# An antibody Fv against the B5 domain of phenylalanine–tRNA ligase

The starting design was an antibody Fv set against a loop and neighbouring helical surface of its target, the B5 domain of the phenylalanine–tRNA ligase beta subunit from Oceanobacillus iheyensis.

Target: KSTKEVKVPLTQVNQRLGMELTEKDVQSVLNRLKFDFDQDGHTFIVHVPTRRRDITIFEDMLEEIIRIHGYDHLPY

Starting design: VH: EVQLVESGGGLVQPGRSLRLSCTASGFSVKEYIMDWVRQAPGKGLEWVAEIGDENIVTHTEYAESVKGRFTISRDDSKSIVYLQMNSLRTEDTALYYCTRESIDYDGGKKYLYMDVWGKGTTVTVSS VL: DIQMTQSPSSVSASVGDRVTITCRASQSVSNRLNWYQQKPGKAPKLLIYKASTLQSGVPSRFSGSGSGTDFTLTISSLQPEDFASYFCQQVLYTPITFGGGTKVEME

A model of the two together, with the target as the first chain:
Amino acid sequence: KSTKEVKVPLTQVNQRLGMELTEKDVQSVLNRLKFDFDQDGHTFIVHVPTRRRDITIFEDMLEEIIRIHGYDHLPY
Amino acid sequence: EVQLVESGGGLVQPGRSLRLSCTASGFSVKEYIMDWVRQAPGKGLEWVAEIGDENIVTHTEYAESVKGRFTISRDDSKSIVYLQMNSLRTEDTALYYCTRESIDYDGGKKYLYMDVWGKGTTVTVSS
Amino acid sequence: DIQMTQSPSSVSASVGDRVTITCRASQSVSNRLNWYQQKPGKAPKLLIYKASTLQSGVPSRFSGSGSGTDFTLTISSLQPEDFASYFCQQVLYTPITFGGGTKVEME
Repeated sequence: KSTKEVKVPLTQVNQRLGMELTEKDVQSVLNRLKFDFDQDGHTFIVHVPTRRRDITIFEDMLEEIIRIHGYDHLPY
Repeated sequence: EVQLVESGGGLVQPGRSLRLSCTASGFSVKEYIMDWVRQAPGKGLEWVAEIGDENIVTHTEYAESVKGRFTISRDDSKSIVYLQMNSLRTEDTALYYCTRESIDYDGGKKYLYMDVWGKGTTVTVSS
Repeated sequence: DIQMTQSPSSVSASVGDRVTITCRASQSVSNRLNWYQQKPGKAPKLLIYKASTLQSGVPSRFSGSGSGTDFTLTISSLQPEDFASYFCQQVLYTPITFGGGTKVEME
């Protein structure tokens, strides 16, 4: 099963979204996507299946986080 | 002017090899995902292989029907994309197109489409 | 793999007719669906990407709609140059897959 690595630093997620997601919040998104990951401190090293042609860089993962978590939880 | 020109097709016997070339002009090939798509006589389009752009240059993917037999590669300095086709079978007979995929970001979402196609090069695998 | 099912496989039509071609994906591809036109002896030409966005230079009589699994290409008033085959393509998942095509031919 082929994967590609995308680094997802929690601080950058929160800066870009204007939110205070926890590591648990991001882990929940990744688990719902069924994406494996490792952690290096507060940075997720996400193993994205190569079959997802729309996810190759951090910004693509940010879009997935918004889609799954953020629509119910965006600040006003 | 943006153009893709395929070459290297021909008539070969089953089990033999061919290497197709796709020469790009008018754009920087390293910035684009490049694909091979084939069309058997009287049939539809079948995606064959892709190779990633400079951000994912080691990325290659293959249709199951060609995996292990075909290898896509690129030489960015020459603006050429290759398809090495080994262990050819009669079902590989087709017109082979080289294509360029453009990326469009809209509202943070990534969109991909094949906006440049070559005229194709014909591969016939026959006894 | 995502199967793309087009219908009809062919349609006979006259200049001026409205032509509708449908494409169904075996699972959701969101709006990552493109449409191509192919004339005999020629390479495919991109018409529509993102399900509904016209490629530059494509006449406004072409339109696309749909999201998820069900998509439609419409030619509002068929012109002589529109007699061709049309293919949908999903690009969300590898392998990239095309519909089987729809041939639009003169009645």

Numbering is sequential along each chain, and binder residues are marked VH or VL. Target Arg53 sat at the centre, forming salt bridges with VH Glu50 and Glu101, while CDR-L3 made backbone hydrogen bonds along the same loop. In CDR-H3, VH Tyr105 and Lys110 engaged target Asp60, and VH Lys109 paired with target Glu63. Every structure and binding verdict here came from prediction, not measurement.

Each mutant was built on and compared with the incumbent, the best design up to that point.

## The helical face

VH G108F replaced a CDR-H3 glycine that only grazed target Glu63. Set against the incumbent, this mutant was a stronger predicted binder, and it was carried forward. The ring lay against target Glu59, Leu62, Glu63 and Ile66. Covering this partly hydrophobic patch probably outweighed the loss of the VH Lys109 salt bridge.

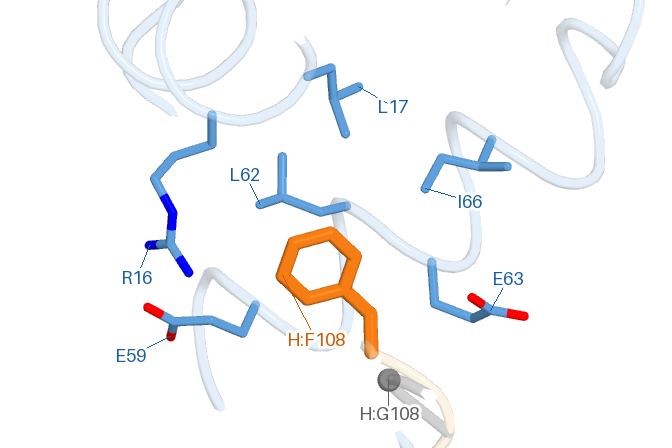
VH G108F near target Glu59, Leu62, Glu63 and Ile66, with the old side chain gray, the new one orange and target residues blue. Only one of the repeated predictions is pictured each time, with dashes for its possible hydrogen bonds; only those that persist from model to model count as bonds in the text.

VL S30R changed a CDR-L1 serine that had no lasting target contact. For predicted binding the replacement was beneficial, and it joined the incumbent. The arginine formed a salt bridge with target Glu64 and rested against Arg67. Its reach apparently repaid the cost of approaching the positive charges of target Arg52 and Arg67.

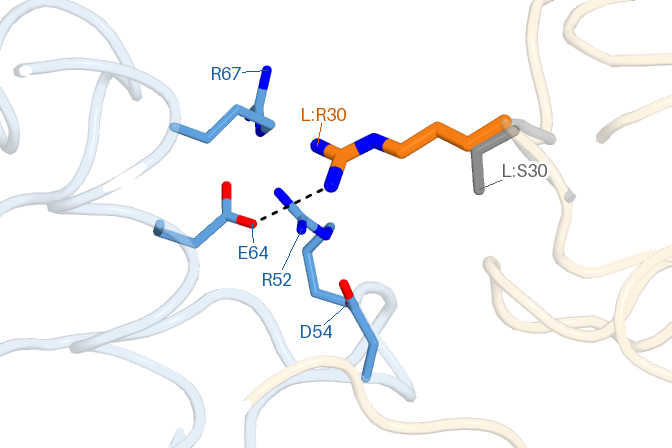
VL S30R with target Arg52, Asp54, Glu64 and Arg67.

## The arginine loop and its flanks

VL L92K altered a CDR-L3 leucine that touched target Asp54 and shared a backbone hydrogen bond with Arg53. Relative to the incumbent, it was predicted to bind worse. Both contacts survived, but the lysine sat near target Arg52, where repulsion may have counted against it.

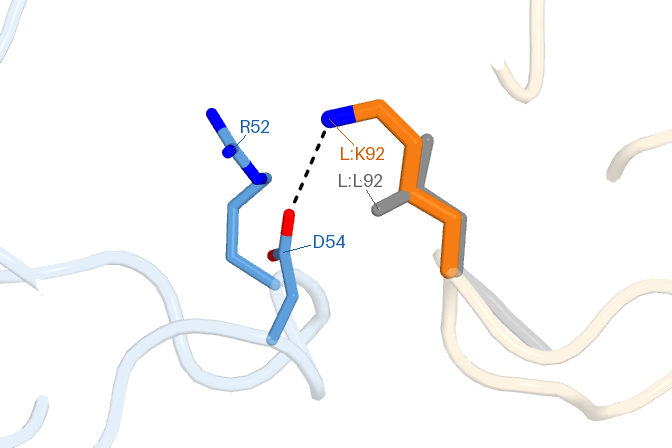
VL L92K with target Arg52 and Asp54.

VL Y93I replaced the adjacent tyrosine, which lay against target Arg51 and Arg52. The computed comparison gave the incumbent a large advantage. Isoleucine kept only the Arg51 contact, and gains elsewhere (VH His59 with target Thr50, VL Arg30 with target Asp54) did not compensate. A flat ring probably suited the arginines better than a branched chain.

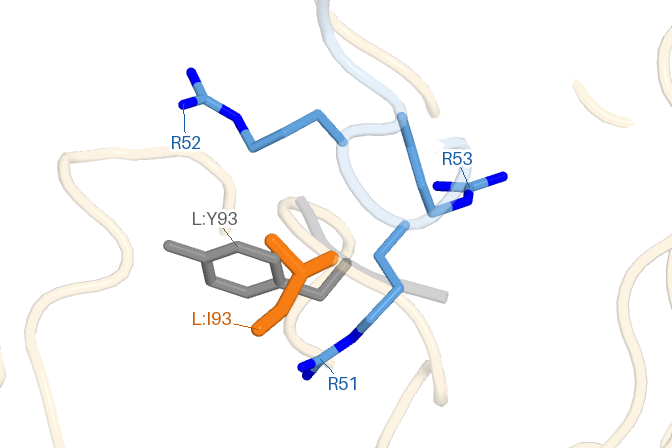
VL Y93I with target Arg51, Arg52 and Arg53.

VH F108W enlarged the ring covering target Glu59, Leu62, Glu63 and Ile66. The mutant was a far weaker predicted binder than the incumbent. Tryptophan retained those partners and added target Leu17, so the contacts did not explain the drop. It may have been too bulky to settle comfortably.

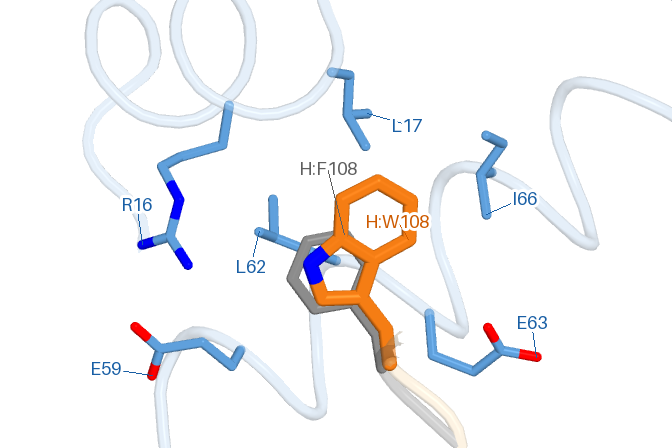
VH F108W with target Leu17, Glu59, Leu62, Glu63 and Ile66.

VL L92I and Y93F together changed the leucine against target Asp54 and the tyrosine against target Arg51 and Arg52. The pair was harmful to modelled binding. Isoleucine preserved the leucine's contacts, phenylalanine touched only Arg52, and VL Arg30 gained a salt bridge to target Asp54. Either the altered branching or the missing hydroxyl could have been responsible.

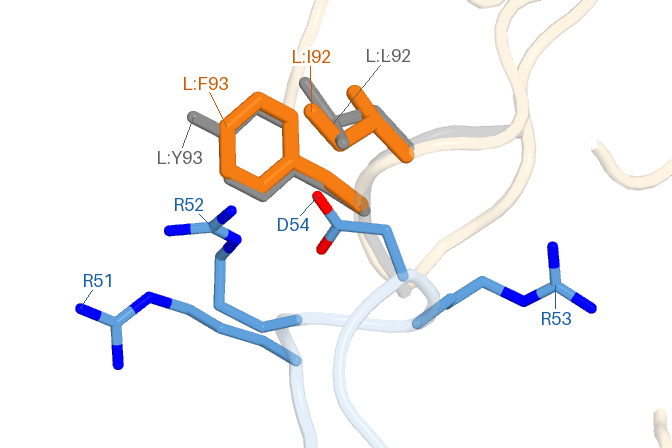
VL L92I and Y93F with target Arg51 to Asp54.

VH Y105W and K110R replaced two partners of target Asp60: a hydrogen-bonding tyrosine, and a salt-bridging lysine that also met target Asp54 and Thr56. The mutant was expected to bind far worse than the incumbent. Tryptophan left Asp60 for target Ile57 and Glu59. Arginine held Thr56 and Asp60 but released Asp54, which paired with VL Arg30. Losing the tyrosine's hydrogen bond was a plausible cause, though neither replacement was tried alone.

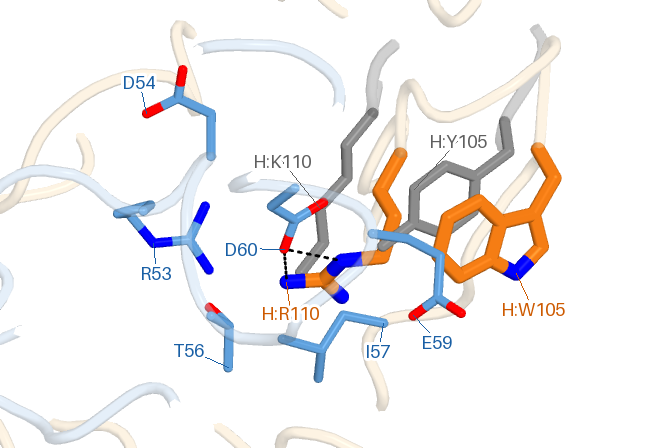
VH Y105W and K110R with target Asp54, Thr56, Ile57, Glu59 and Asp60.

VH F108G and VL T94G removed the ring on the helical patch and a CDR-L3 threonine that touched target Arg53 and bonded to the Arg51 backbone. In predicted binding, the advantage went to the incumbent. VH Gly108 merely brushed target Glu59 and Glu63, while VL Gly94 kept only the backbone bond. Lost packing at either site could have contributed.

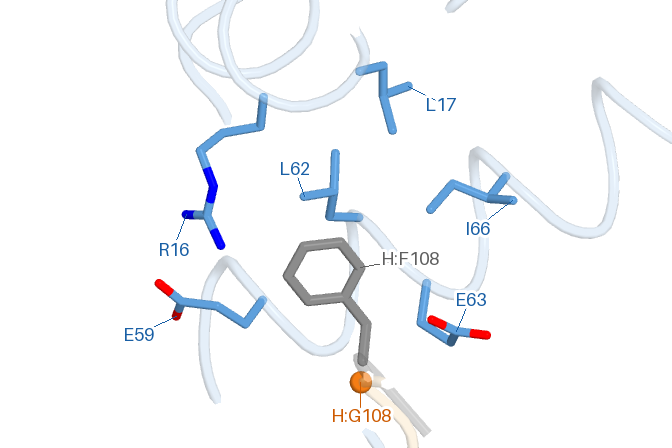
VH F108G with target Glu59, Leu62, Glu63 and Ile66.

VH K30S and VL T94S changed a CDR-H1 lysine with no persistent target contact and the same threonine beside target Arg51 and Arg53. This mutant was a stronger modelled binder and became the incumbent. VH Ser30 stayed out of contact, while VL Ser94 kept the backbone bond and packed against both arginines. Elsewhere, VH Phe108 reached target Arg16 and VL Arg30 paired with target Asp54, but VH Ile56 left target Thr56 and VL Tyr93 left target Arg51. The smaller VL side chain may have eased the fit, although the two effects were not separated.

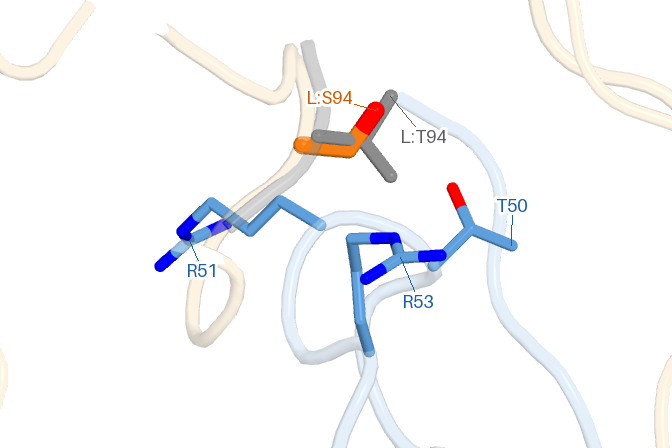
VL T94S with target Thr50, Arg51 and Arg53.

## The patch under CDR-H3

VH F108N put a small polar residue where the ring had met target Arg16, Glu59, Leu62, Glu63 and Ile66. The replacement was harmful to predicted binding. Asparagine touched only Glu63, probably leaving the hydrophobic surface uncovered, although VL Tyr93 regained target Arg51.

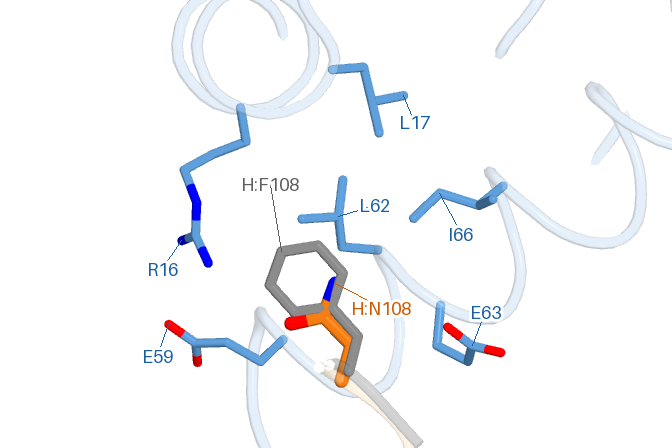
VH F108N with target Arg16, Glu59, Leu62, Glu63 and Ile66.

VH F108G, now on its own, took the ring off that same patch. Relative to the incumbent, it was computed to bind worse. Glycine scarcely reached target Glu63, and VH Lys110 traded its salt bridge with target Asp60 for a hydrogen bond to the Arg53 backbone. This supported a contribution from the ring itself.

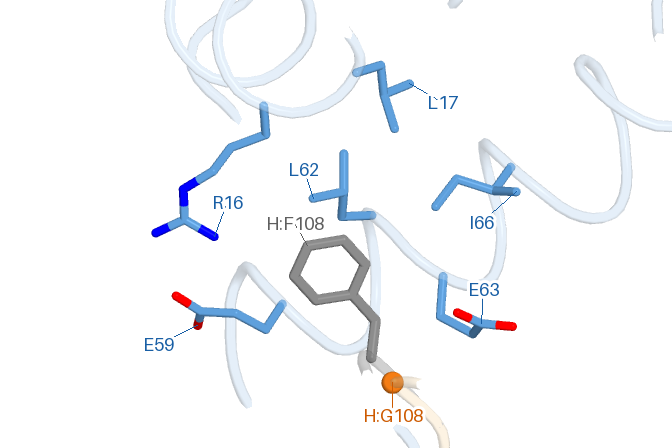
VH F108G with target Arg16, Leu62, Glu63 and Ile66.

## CDR-L3 along the target loop

VL V91Y changed a valine whose backbone was hydrogen-bonded to target Arg53. The predicted advantage lay with the incumbent. The bond persisted and VL Tyr93 regained target Arg51, so the contacts offered no clear explanation. The added bulk found no new target partner.

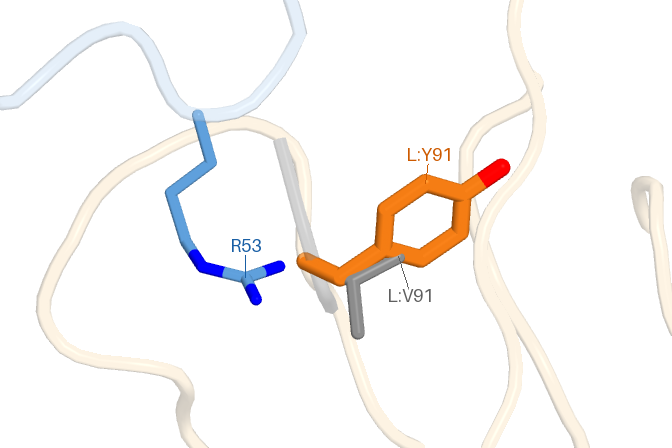
VL V91Y with target Arg53.

VH L112Y and VL Y93I replaced a CDR-H3 leucine against target Arg53 and the tyrosine against target Arg52. Set against the incumbent, the mutant was a far weaker predicted binder. VH Tyr112 kept the packing and added a bond to the Arg53 backbone, and VL Ile93 touched target Arg51 and Arg52. However, VH Tyr105 lost target Asp60 and VH Phe108 lost target Arg16. Since VL Y93I had already fared badly alone, the effect of VH L112Y remained uncertain.

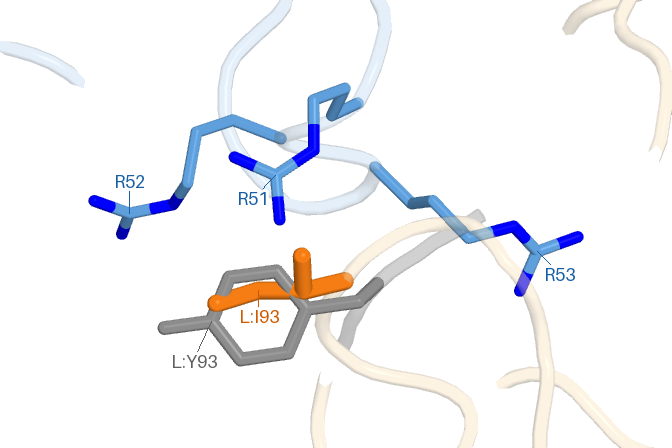
VL Y93I beside target Arg51, Arg52 and Arg53.

VL Y93G removed the side chain lying on target Arg52 altogether. For computed binding, this was very harmful. Glycine only skimmed target Arg51 and Arg53, suggesting a cost from lost packing and perhaps a looser backbone.

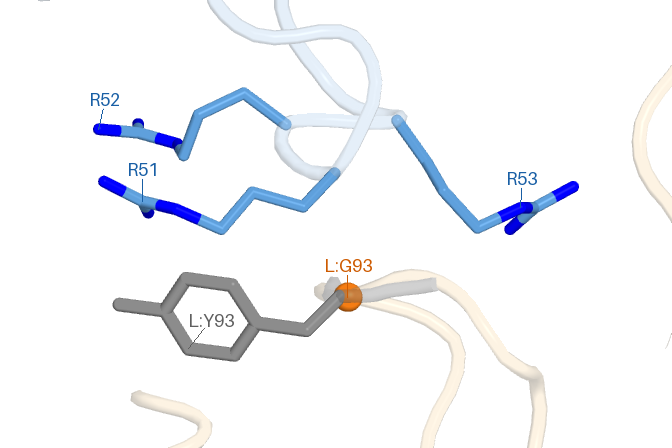
VL Y93G with target Arg51, Arg52 and Arg53.

VL S94E introduced an acid where serine had touched target Arg51 and Arg53. It was predicted to bind worse than the incumbent. Glutamate kept the backbone bond and the Arg53 contact, but no longer packed against Arg51 and formed no salt bridge. VH Ile56 regained target Thr56, while VH Phe108 lost target Arg16. The longer side chain seemed poorly placed to use the nearby positive charges.

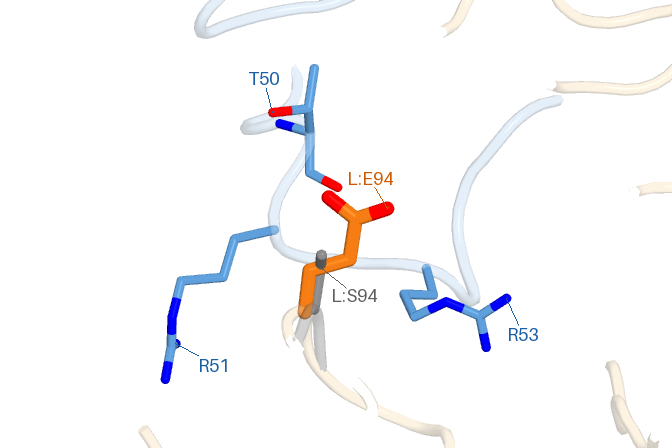
VL S94E with target Thr50, Arg51 and Arg53.

VL L92V and Y93N shortened the residues resting on target Asp54 and Arg52, respectively. The modelled comparison favored the incumbent. Valine kept the backbone bond to target Arg53 but lost Asp54, and asparagine made only glancing contact with the loop's arginines. Reduced packing was the likely cause, though the contacts did not explain why the drop was milder than for VL Y93G.

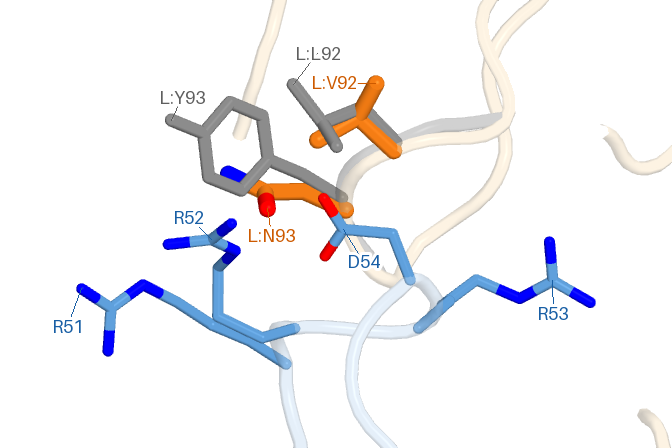
VL L92V and Y93N with target Arg51 to Asp54.

## The whole interface

The best design carried VH K30S and G108F with VL S30R and T94S. It was predicted to bind far better than the start, and its interface was modelled with confidence.

Final design: VH: EVQLVESGGGLVQPGRSLRLSCTASGFSVSEYIMDWVRQAPGKGLEWVAEIGDENIVTHTEYAESVKGRFTISRDDSKSIVYLQMNSLRTEDTALYYCTRESIDYDGFKKYLYMDVWGKGTTVTVSS VL: DIQMTQSPSSVSASVGDRVTITCRASQSVRNRLNWYQQKPGKAPKLLIYKASTLQSGVPSRFSGSGSGTDFTLTISSLQPEDFASYFCQQVLYSPITFGGGTKVEME

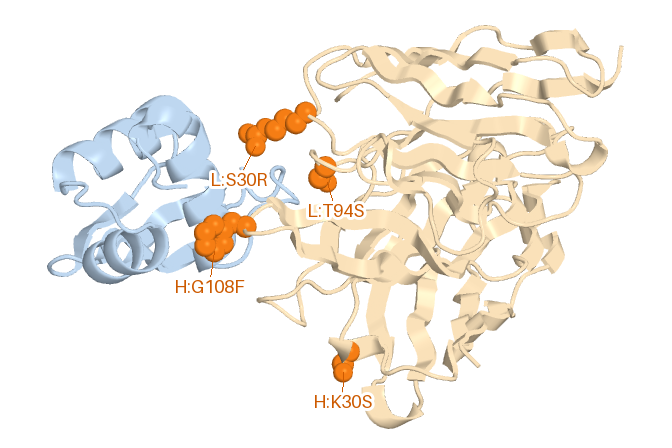
The final complex, with the target pale blue, the binder pale orange and side chains that differ from the start as orange spheres.

On the target loop, the predictions favored a binder that held Arg53 with acids (VH Glu50 and Glu101, never varied) and laid the CDR-L3 backbone alongside. The preferred side chains there were VL Val91, Leu92 and especially Tyr93, followed by a small Ser94, which was introduced only together with VH K30S.

On the helical face, they favored phenylalanine at VH 108 over target Leu62 and Ile66, and a long, positive arginine at VL 30 reaching target Glu64. They also favored keeping VH Tyr105 and Lys110 as partners for target Asp60.

They argued against glycine, asparagine or tryptophan at VH 108, a bulky ring at VL 91, lysine at VL 92, giving up VL Tyr93, and glutamate at VL 94. Neither extra contact nor a nearby opposite charge was enough by itself to improve predicted binding.